# A helical minibinder against a limonene-1,2-epoxide hydrolase domain protein

The surface that the binder covers has two adjoining parts. One is a helical patch rich in acidic side chains. The other is a stretch of strands and loops, where small residues and a methionine lie among charged groups. The target is a limonene-1,2-epoxide hydrolase catalytic domain protein from Gammaproteobacteria, and the binder is a helical miniprotein of 74 residues.

Target sequence: MLVTNNEETVKRFCEAWDEMDQDTILSLMSDDAVYHNLPLGPLKGREQIAGSVEGFLKMTASTEFKILTLVADGKRVVTERVDTFAFKDGTMMEELPVLGIFEFDNNGKISSWREYWDMQDWLKRGGPVL

Starting binder sequence: SAEELAAREEALRRQIRRARRLLRFYYRELRRNRGDEEKREKIEHLIRKAEDLIRRLKERLREVKARRAAAAAS

Co-folded model of the target and the binder:
Amino acid sequence: MLVTNNEETVKRFCEAWDEMDQDTILSLMSDDAVYHNLPLGPLKGREQIAGSVEGFLKMTASTEFKILTLVADGKRVVTERVDTFAFKDGTMMEELPVLGIFEFDNNGKISSWREYWDMQDWLKRGGPVL
Amino acid sequence: SAEELAAREEALRRQIRRARRLLRFYYRELRRNRGDEEKREKIEHLIRKAEDLIRRLKERLREVKARRAAAAAS
Repeated sequence: MLVTNNEETVKRFCEAWDEMDQDTILSLMSDDAVYHNLPLGPLKGREQIAGSVEGFLKMTASTEFKILTLVADGKRVVTERVDTFAFKDGTMMEELPVLGIFEFDNNGKISSWREYWDMQDWLKRGGPVL
Repeated sequence: SAEELAAREEALRRQIRRARRLLRFYYRELRRNRGDEEKREKIEHLIRKAEDLIRRLKERLREVKARRAAAAAS
């Protein structure tokens, strides 16, 4: 049995966002995952998460999750990032500071993904209403 | 071989990431030049070309992923 490195999974996950590859993003998450952007409400399960990811990717031309710091233990991965989005309406979100915490199930899938970021900063930078 | 398919998938993903970085650069240029109709039109053309390239790369990626899934199932 191959043991999947949780750190490697999170790096792959961020690359999938850079690729805007919804199928890979979802495949790295468990069916019962919880995706929580803290300024918003949590999304529970594949259907809610898929709908949100699809909606965001449809309005977006390019994403970049740039990892500045990554810390991992046996159960969690924490990333300090700056995220950049080019929206199709021509607005840009450049290097939004984000802290992401990832937890995993026994199959190495992301079961909890919490994203801490400043909603006021997002809006001041011209981010779309979510 | 499985190794060859894995390498092809990774190469395609790298090309897609590069093309998306280029697209991001073009969107920045579009913003910076919104008062220059001639430059804006040229940048929009480059955006469409990058989008077409990404579309083709994603189709190839989908095909390679399908081959890998079929090989793993057999």

In the starting design, the binder's first helix spans both parts. Its Arg13, Ile16 and Arg17 face the acidic patch around target Glu19, its Arg20 sits at the junction, and its Leu23, Arg24, Tyr27, Arg28 and Arg31 lie along the strands and loops. Each trial makes a change to the incumbent, the best design so far, and is judged against it. All structures and outcomes here are computed predictions, with no experimental test behind them.

## The two ends of the first helix's contact

Trial 1 makes the change R17K. Binder Arg17 forms salt bridges with target Glu15 and Glu19, rests against Asp18, and lies near the like charge of target Arg12. The change is predicted to be strongly harmful, and the starting design remains the incumbent. The variant cannot be placed reliably on the target, so its contacts are unknown. Lysine keeps the positive charge, which suggests that the site depends on arginine's longer reach and its broad guanidinium group, able to engage two carboxylates at once.

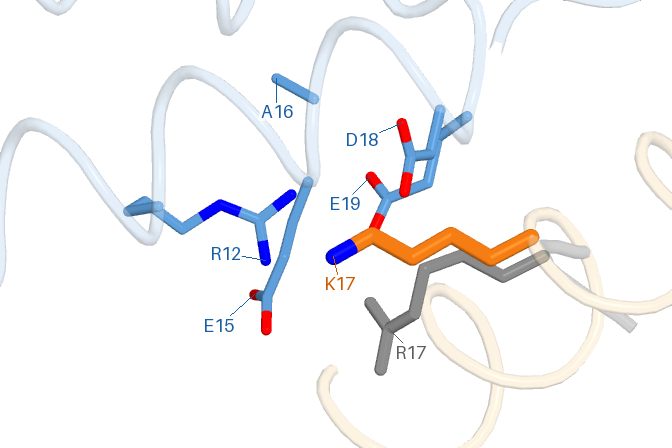
R17K, with the variant laid onto the earlier design's pose near target Arg12, Glu15, Asp18 and Glu19; the old side chain is gray, the new one orange and the target's residues blue. Throughout, dashed lines are the polar contacts of just the one model drawn; only those that persist from model to model count as bonds in the text.

Trial 2 tests R31Q at the other end of the contact, where binder Arg31 leans on target Met92 and forms no salt bridge. Predicted affinity increases greatly, and the change is carried forward. Gln31 lies against the same methionine, so the contacts do not explain the gain. One possibility is that a shorter, neutral side chain keeps the packing while removing an unpaired charge from a very basic helix.

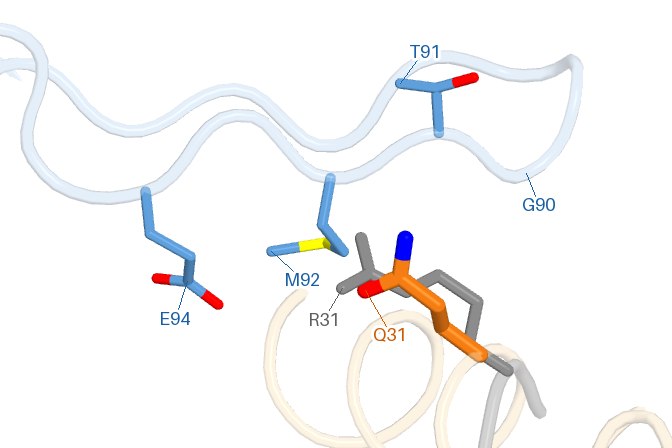
R31Q, shown with target Gly90, Thr91, Met92 and Glu94.

## The second helix beside the acidic patch

Trial 3 introduces K65R in the binder's second helix, where Lys65 only grazes target Asp21, Asp23 and Thr24. The change is computed to be favorable, and R31Q/K65R becomes the incumbent. Arg65 forms a salt bridge with target Asp21 and a hydrogen bond to Thr24, although it also approaches the positive Arg12. Meanwhile, binder Arg13 trades its salt bridge with Asp21 for one with Glu15, and binder Arg17 is no longer close to Arg12. The benefit may come from a better distribution of the binder's arginines over the target's carboxylates.

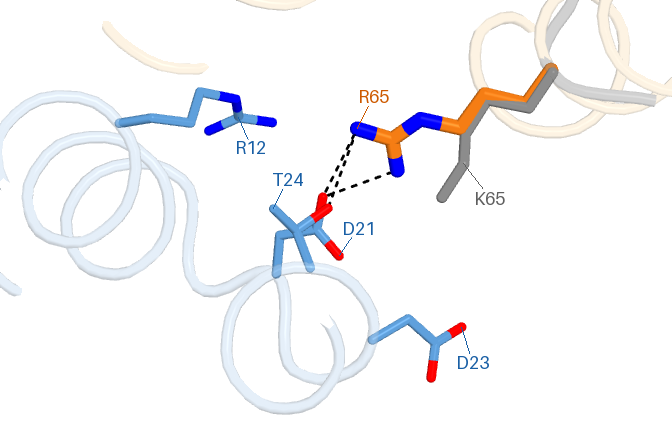
K65R, shown with target Arg12, Asp21, Asp23 and Thr24.

In trial 4, R65M replaces that arginine, which is bonded to target Asp21 and Thr24, with a flexible nonpolar residue. The predicted effect is negative, so Arg65 stays. Met65 makes no lasting contact with the target. Binder Arg13 returns from Glu15 to Asp21, binder Arg17 is again near target Arg12, and binder Arg20 loses its packing against Glu19. This reversal suggests that the earlier rearrangement depends on Arg65 occupying Asp21.

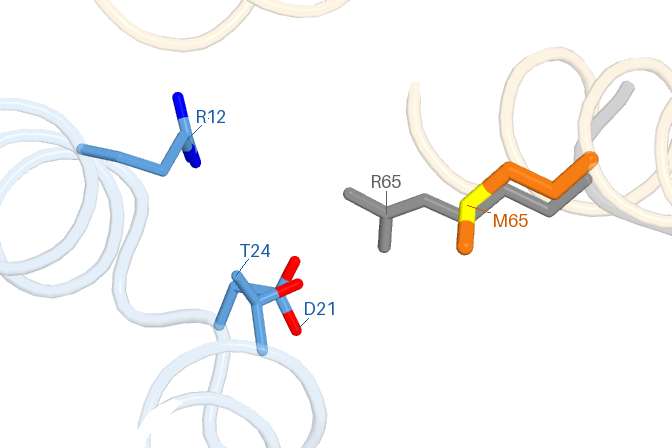
R65M beside target Arg12, Asp21 and Thr24.

## Across the acidic patch and the strands

Trial 5 examines R13K. In the incumbent, binder Arg13 pairs with target Glu15 and Glu19 and lies against target Arg12 despite their shared charge. Predicted affinity decreases sharply, and the change is discarded. No dependable binding arrangement emerges for the variant. As at position 17, charge alone appears insufficient, perhaps because lysine's single amino group cannot span both glutamates.

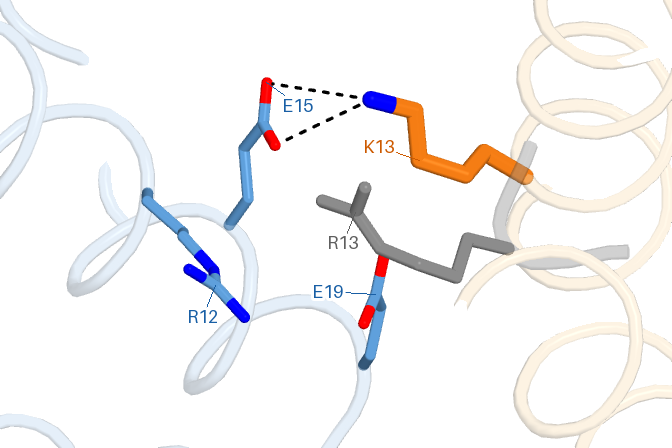
R13K beside target Arg12, Glu15 and Glu19.

Trial 6 moves to the strands with Y27M. Binder Tyr27 covers target Ala61, Ala86, Lys88 and Gly90. The change is computed to be highly unfavorable, and the tyrosine is retained. The variant's position on the target is uncertain. Alanine and glycine leave a shallow surface that a flat ring can cover well, and a thin, flexible methionine probably buries less of it.

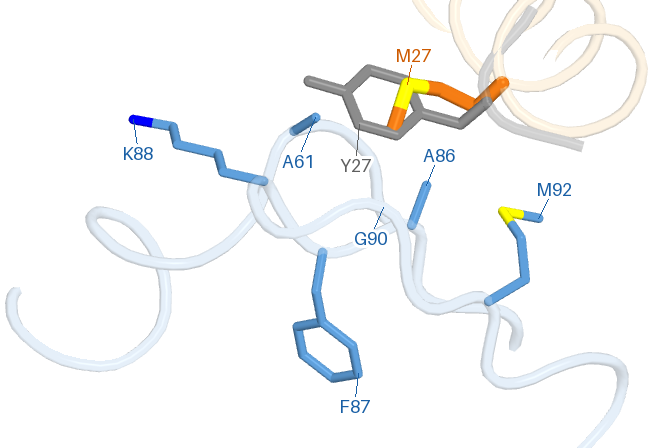
Y27M, shown with target Ala61, Ala86, Phe87, Lys88, Gly90 and Met92.

In trial 7, R13F puts an aromatic ring in place of the binder arginine that links target Glu15 and Glu19. The predicted effect is strongly negative, leaving the incumbent as it is. The modelled complex is too uncertain to assign contacts. Phenylalanine could in principle stack against target Arg12, but it can replace neither salt bridge, and that loss is the likely cost.

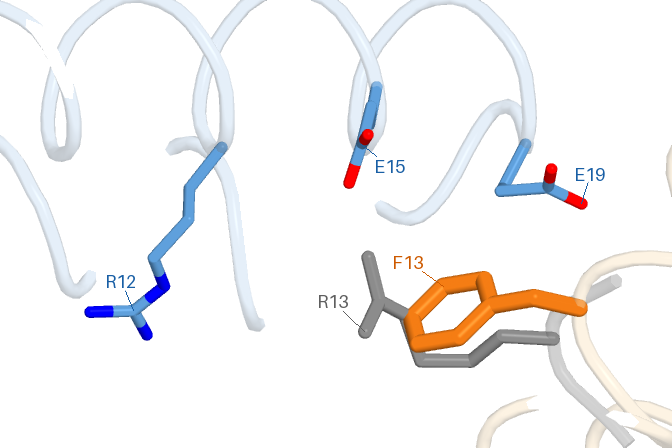
R13F, with target Arg12, Glu15 and Glu19 drawn.

Trial 8 tests R65N, a short polar replacement for the binder arginine that reaches target Asp21 and Thr24. This change is predicted to be harmful and is not kept. Asn65 finds no stable partner on the target, and its neighbors respond as they do to methionine: binder Arg13 switches to Asp21, binder Arg17 nears target Arg12, and binder Arg20 stops packing against Glu19. Polarity seems to be no substitute for arginine's length and charge.

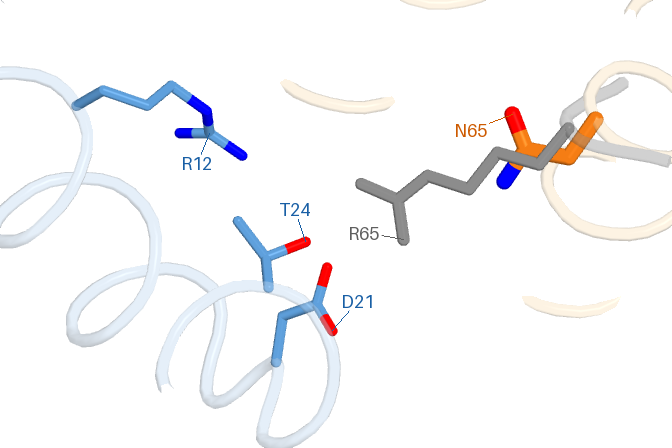
R65N, with target Arg12, Asp21 and Thr24 drawn.

Trial 9 makes the change R20K at the junction of the two surfaces. Binder Arg20 hydrogen-bonds to the backbone of target Glu19 and Ala61, lies against Glu19 and Met20, and has a backbone hydrogen bond with Ser62. A large decrease in predicted affinity follows, and the incumbent stands. The variant has no well-defined placement. Lysine offers less flat surface and fewer hydrogen-bond donors than arginine, and either shortfall could matter.

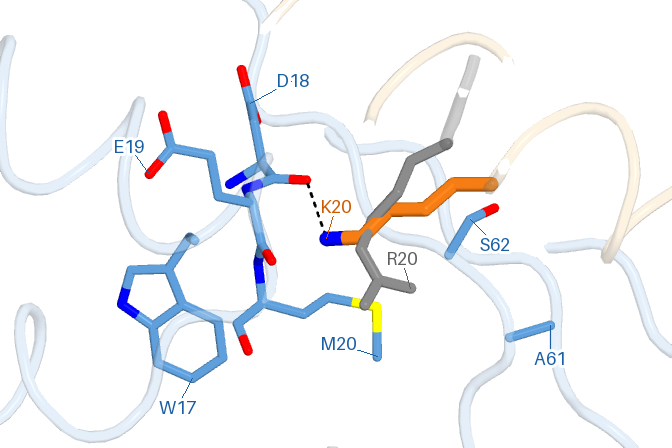
R20K among target Trp17, Asp18, Glu19, Met20, Ala61 and Ser62.

In trial 10, R65W puts a bulky indole where binder Arg65 meets target Asp21 and Thr24. The change is computed to be very unfavorable and is dropped. Unlike the methionine and asparagine variants, this one yields no trustworthy complex. All three give up the charge that pairs with Asp21, so the extra penalty may reflect the difficulty of fitting a large, rigid group at this polar edge.

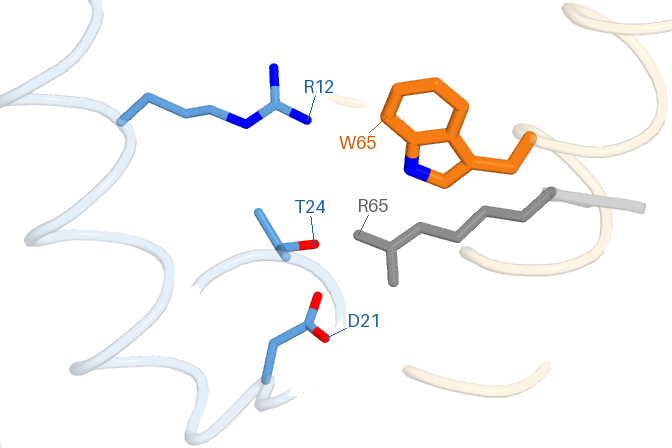
R65W near target Arg12, Asp21 and Thr24.

## The first helix around target Glu19

Trial 11 applies R17K to the R31Q/K65R incumbent, in which binder Arg17 forms salt bridges with target Glu15 and Glu19 and rests on the latter. The predicted effect is strongly negative, as in trial 1, and Arg17 is kept. This time the contacts can be read: Lys17 only brushes the two glutamates, and binder Ile16 loses its contact with Glu19. This supports the inference that lysine lacks the reach or geometry to hold them.

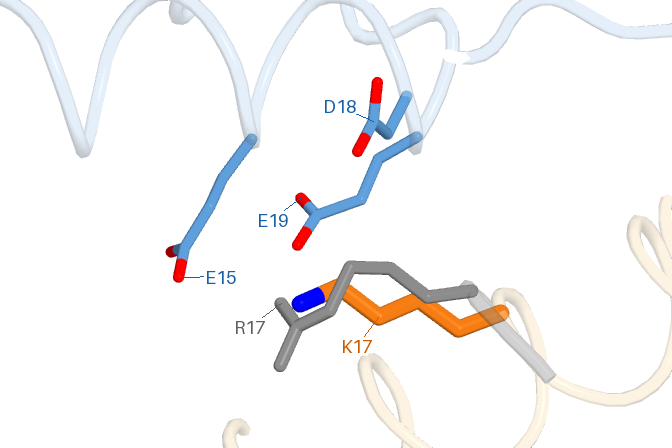
R17K, shown with target Glu15, Asp18 and Glu19.

Trial 12 reverses a charge with R20D, at the binder residue that touches target Glu19, Met20, Ala61 and Ser62. The change is predicted to be very harmful, and the incumbent is unchanged. No credible placement is found. Aspartate is probably too short to fill the junction, and it would bring a negative charge close to backbone carbonyls and the acidic patch.

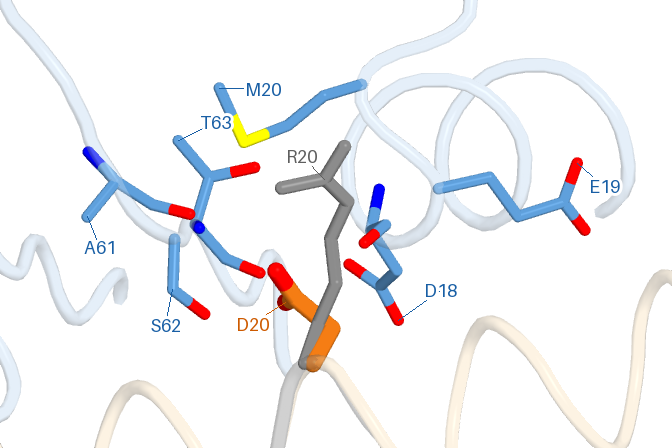
R20D, with the variant laid onto the earlier design's pose near target Asp18, Glu19, Met20, Ala61, Ser62 and Thr63.

In trial 13, R17Y exchanges binder Arg17, a partner of target Glu15 and Glu19, for a polar aromatic residue. Predicted affinity decreases, and the change is set aside. Tyr17 settles against target Asp18, but both salt bridges are gone and binder Ile16 no longer touches Glu19. The ring's packing may offer partial compensation, which would explain why tyrosine costs less than lysine here.

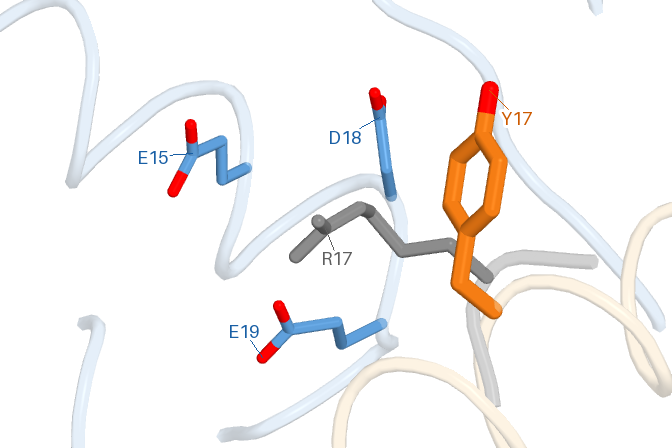
R17Y beside target Glu15, Asp18 and Glu19.

Trial 14 tests R13Q, placing a neutral amide where binder Arg13 contacts target Arg12, Glu15 and Glu19. The result is computed to be strongly unfavorable, so the arginine remains. The variant's binding mode is unresolved. Glutamine can donate hydrogen bonds and would remove the repulsion from Arg12, but this apparently falls well short of repaying the lost salt bridges.

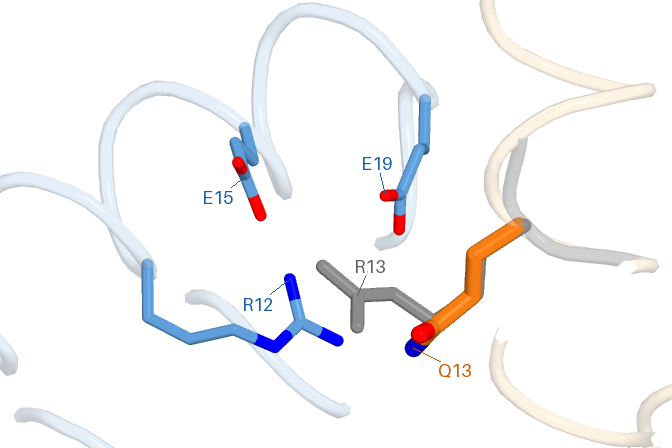
R13Q, with the variant laid onto the earlier design's pose near target Arg12, Glu15 and Glu19.

Trial 15 introduces R13E at the same site, where the binder's arginine lies alongside target Arg12 and pairs with Glu15 and Glu19. Predicted affinity decreases steeply, and the change is not adopted. Again the complex cannot be modelled with confidence. A glutamate might pair with Arg12, but it would also face two acidic side chains. Together with lysine, phenylalanine and glutamine, it points to a need for both arginine's charge and its shape.

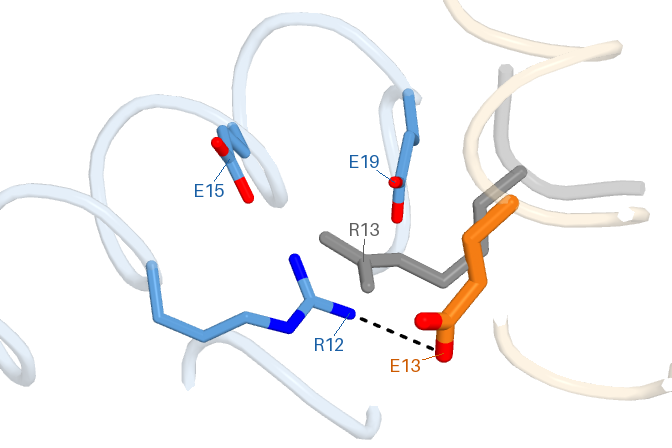
R13E near target Arg12, Glu15 and Glu19.

In trial 16, R20F places an aromatic ring at the junction, where binder Arg20 lies against target Glu19 and Met20 and hydrogen-bonds to the backbone of Glu19 and Ala61. The change is predicted to be helpful and joins the incumbent. Phe20 nestles against target Glu19, Met20 and Ser62 and keeps the backbone hydrogen bond with Ser62. The arginine's side-chain hydrogen bonds are lost, but binder Lys58 now bonds to the backbone of Glu19 and Met20. Binder Tyr27 gains a contact with target Met92, while binder Arg65 loses its bond to Thr24. A plausible reading is that the junction suits a large, flat group, which arginine and phenylalanine have and lysine and aspartate lack, and that Lys58 takes over part of the polar role.

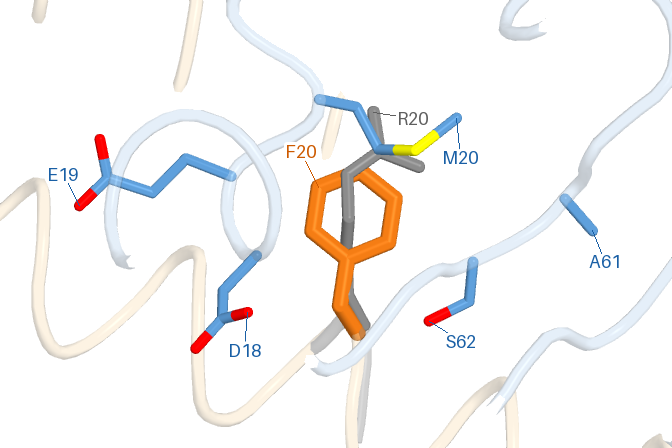
R20F among target Asp18, Glu19, Met20, Ala61 and Ser62.

## The whole interface

The best design overall is R20F/R31Q/K65R. Its predicted binding is much better than that of the starting design, and its interface is modelled with confidence.

Final binder sequence: SAEELAAREEALRRQIRRAFRLLRFYYRELQRNRGDEEKREKIEHLIRKAEDLIRRLKERLREVRARRAAAAAS

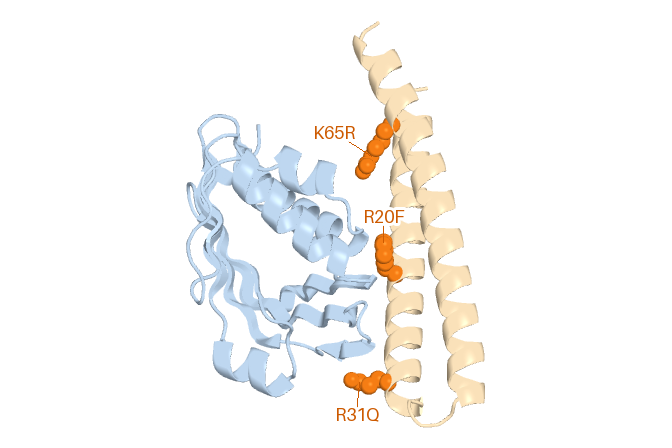
The whole final complex, with the target pale blue, the binder pale orange and the side chains changed by R20F/R31Q/K65R as orange spheres.

Over the acidic patch, the predictions favor arginine at binder positions 13 and 17, both paired with target Glu15 and Glu19, and at position 65, paired with Asp21. At the junction they favor phenylalanine at position 20, with binder Lys58 bonding to the nearby target backbone. Over the strands they favor tyrosine's ring at position 27, covering target Ala61, Ala86, Gly90 and Met92, and neutral glutamine over arginine at position 31. Binder Ile16 and Leu23 add packing against target Glu19 and Ala61, and binder Arg24 and Arg28 form salt bridges with target Glu64 and Glu94, although no trial tests these four positions.

The predictions disfavor treating lysine as an equivalent of arginine at positions 13, 17, 20 and 65. They also argue against acidic residues at 13 or 20, uncharged replacements at 13, 17 or 65, and methionine at 27. In these models, the target is best served by arginines that reach its carboxylates and by flat rings over the junction and the shallow face of its strands.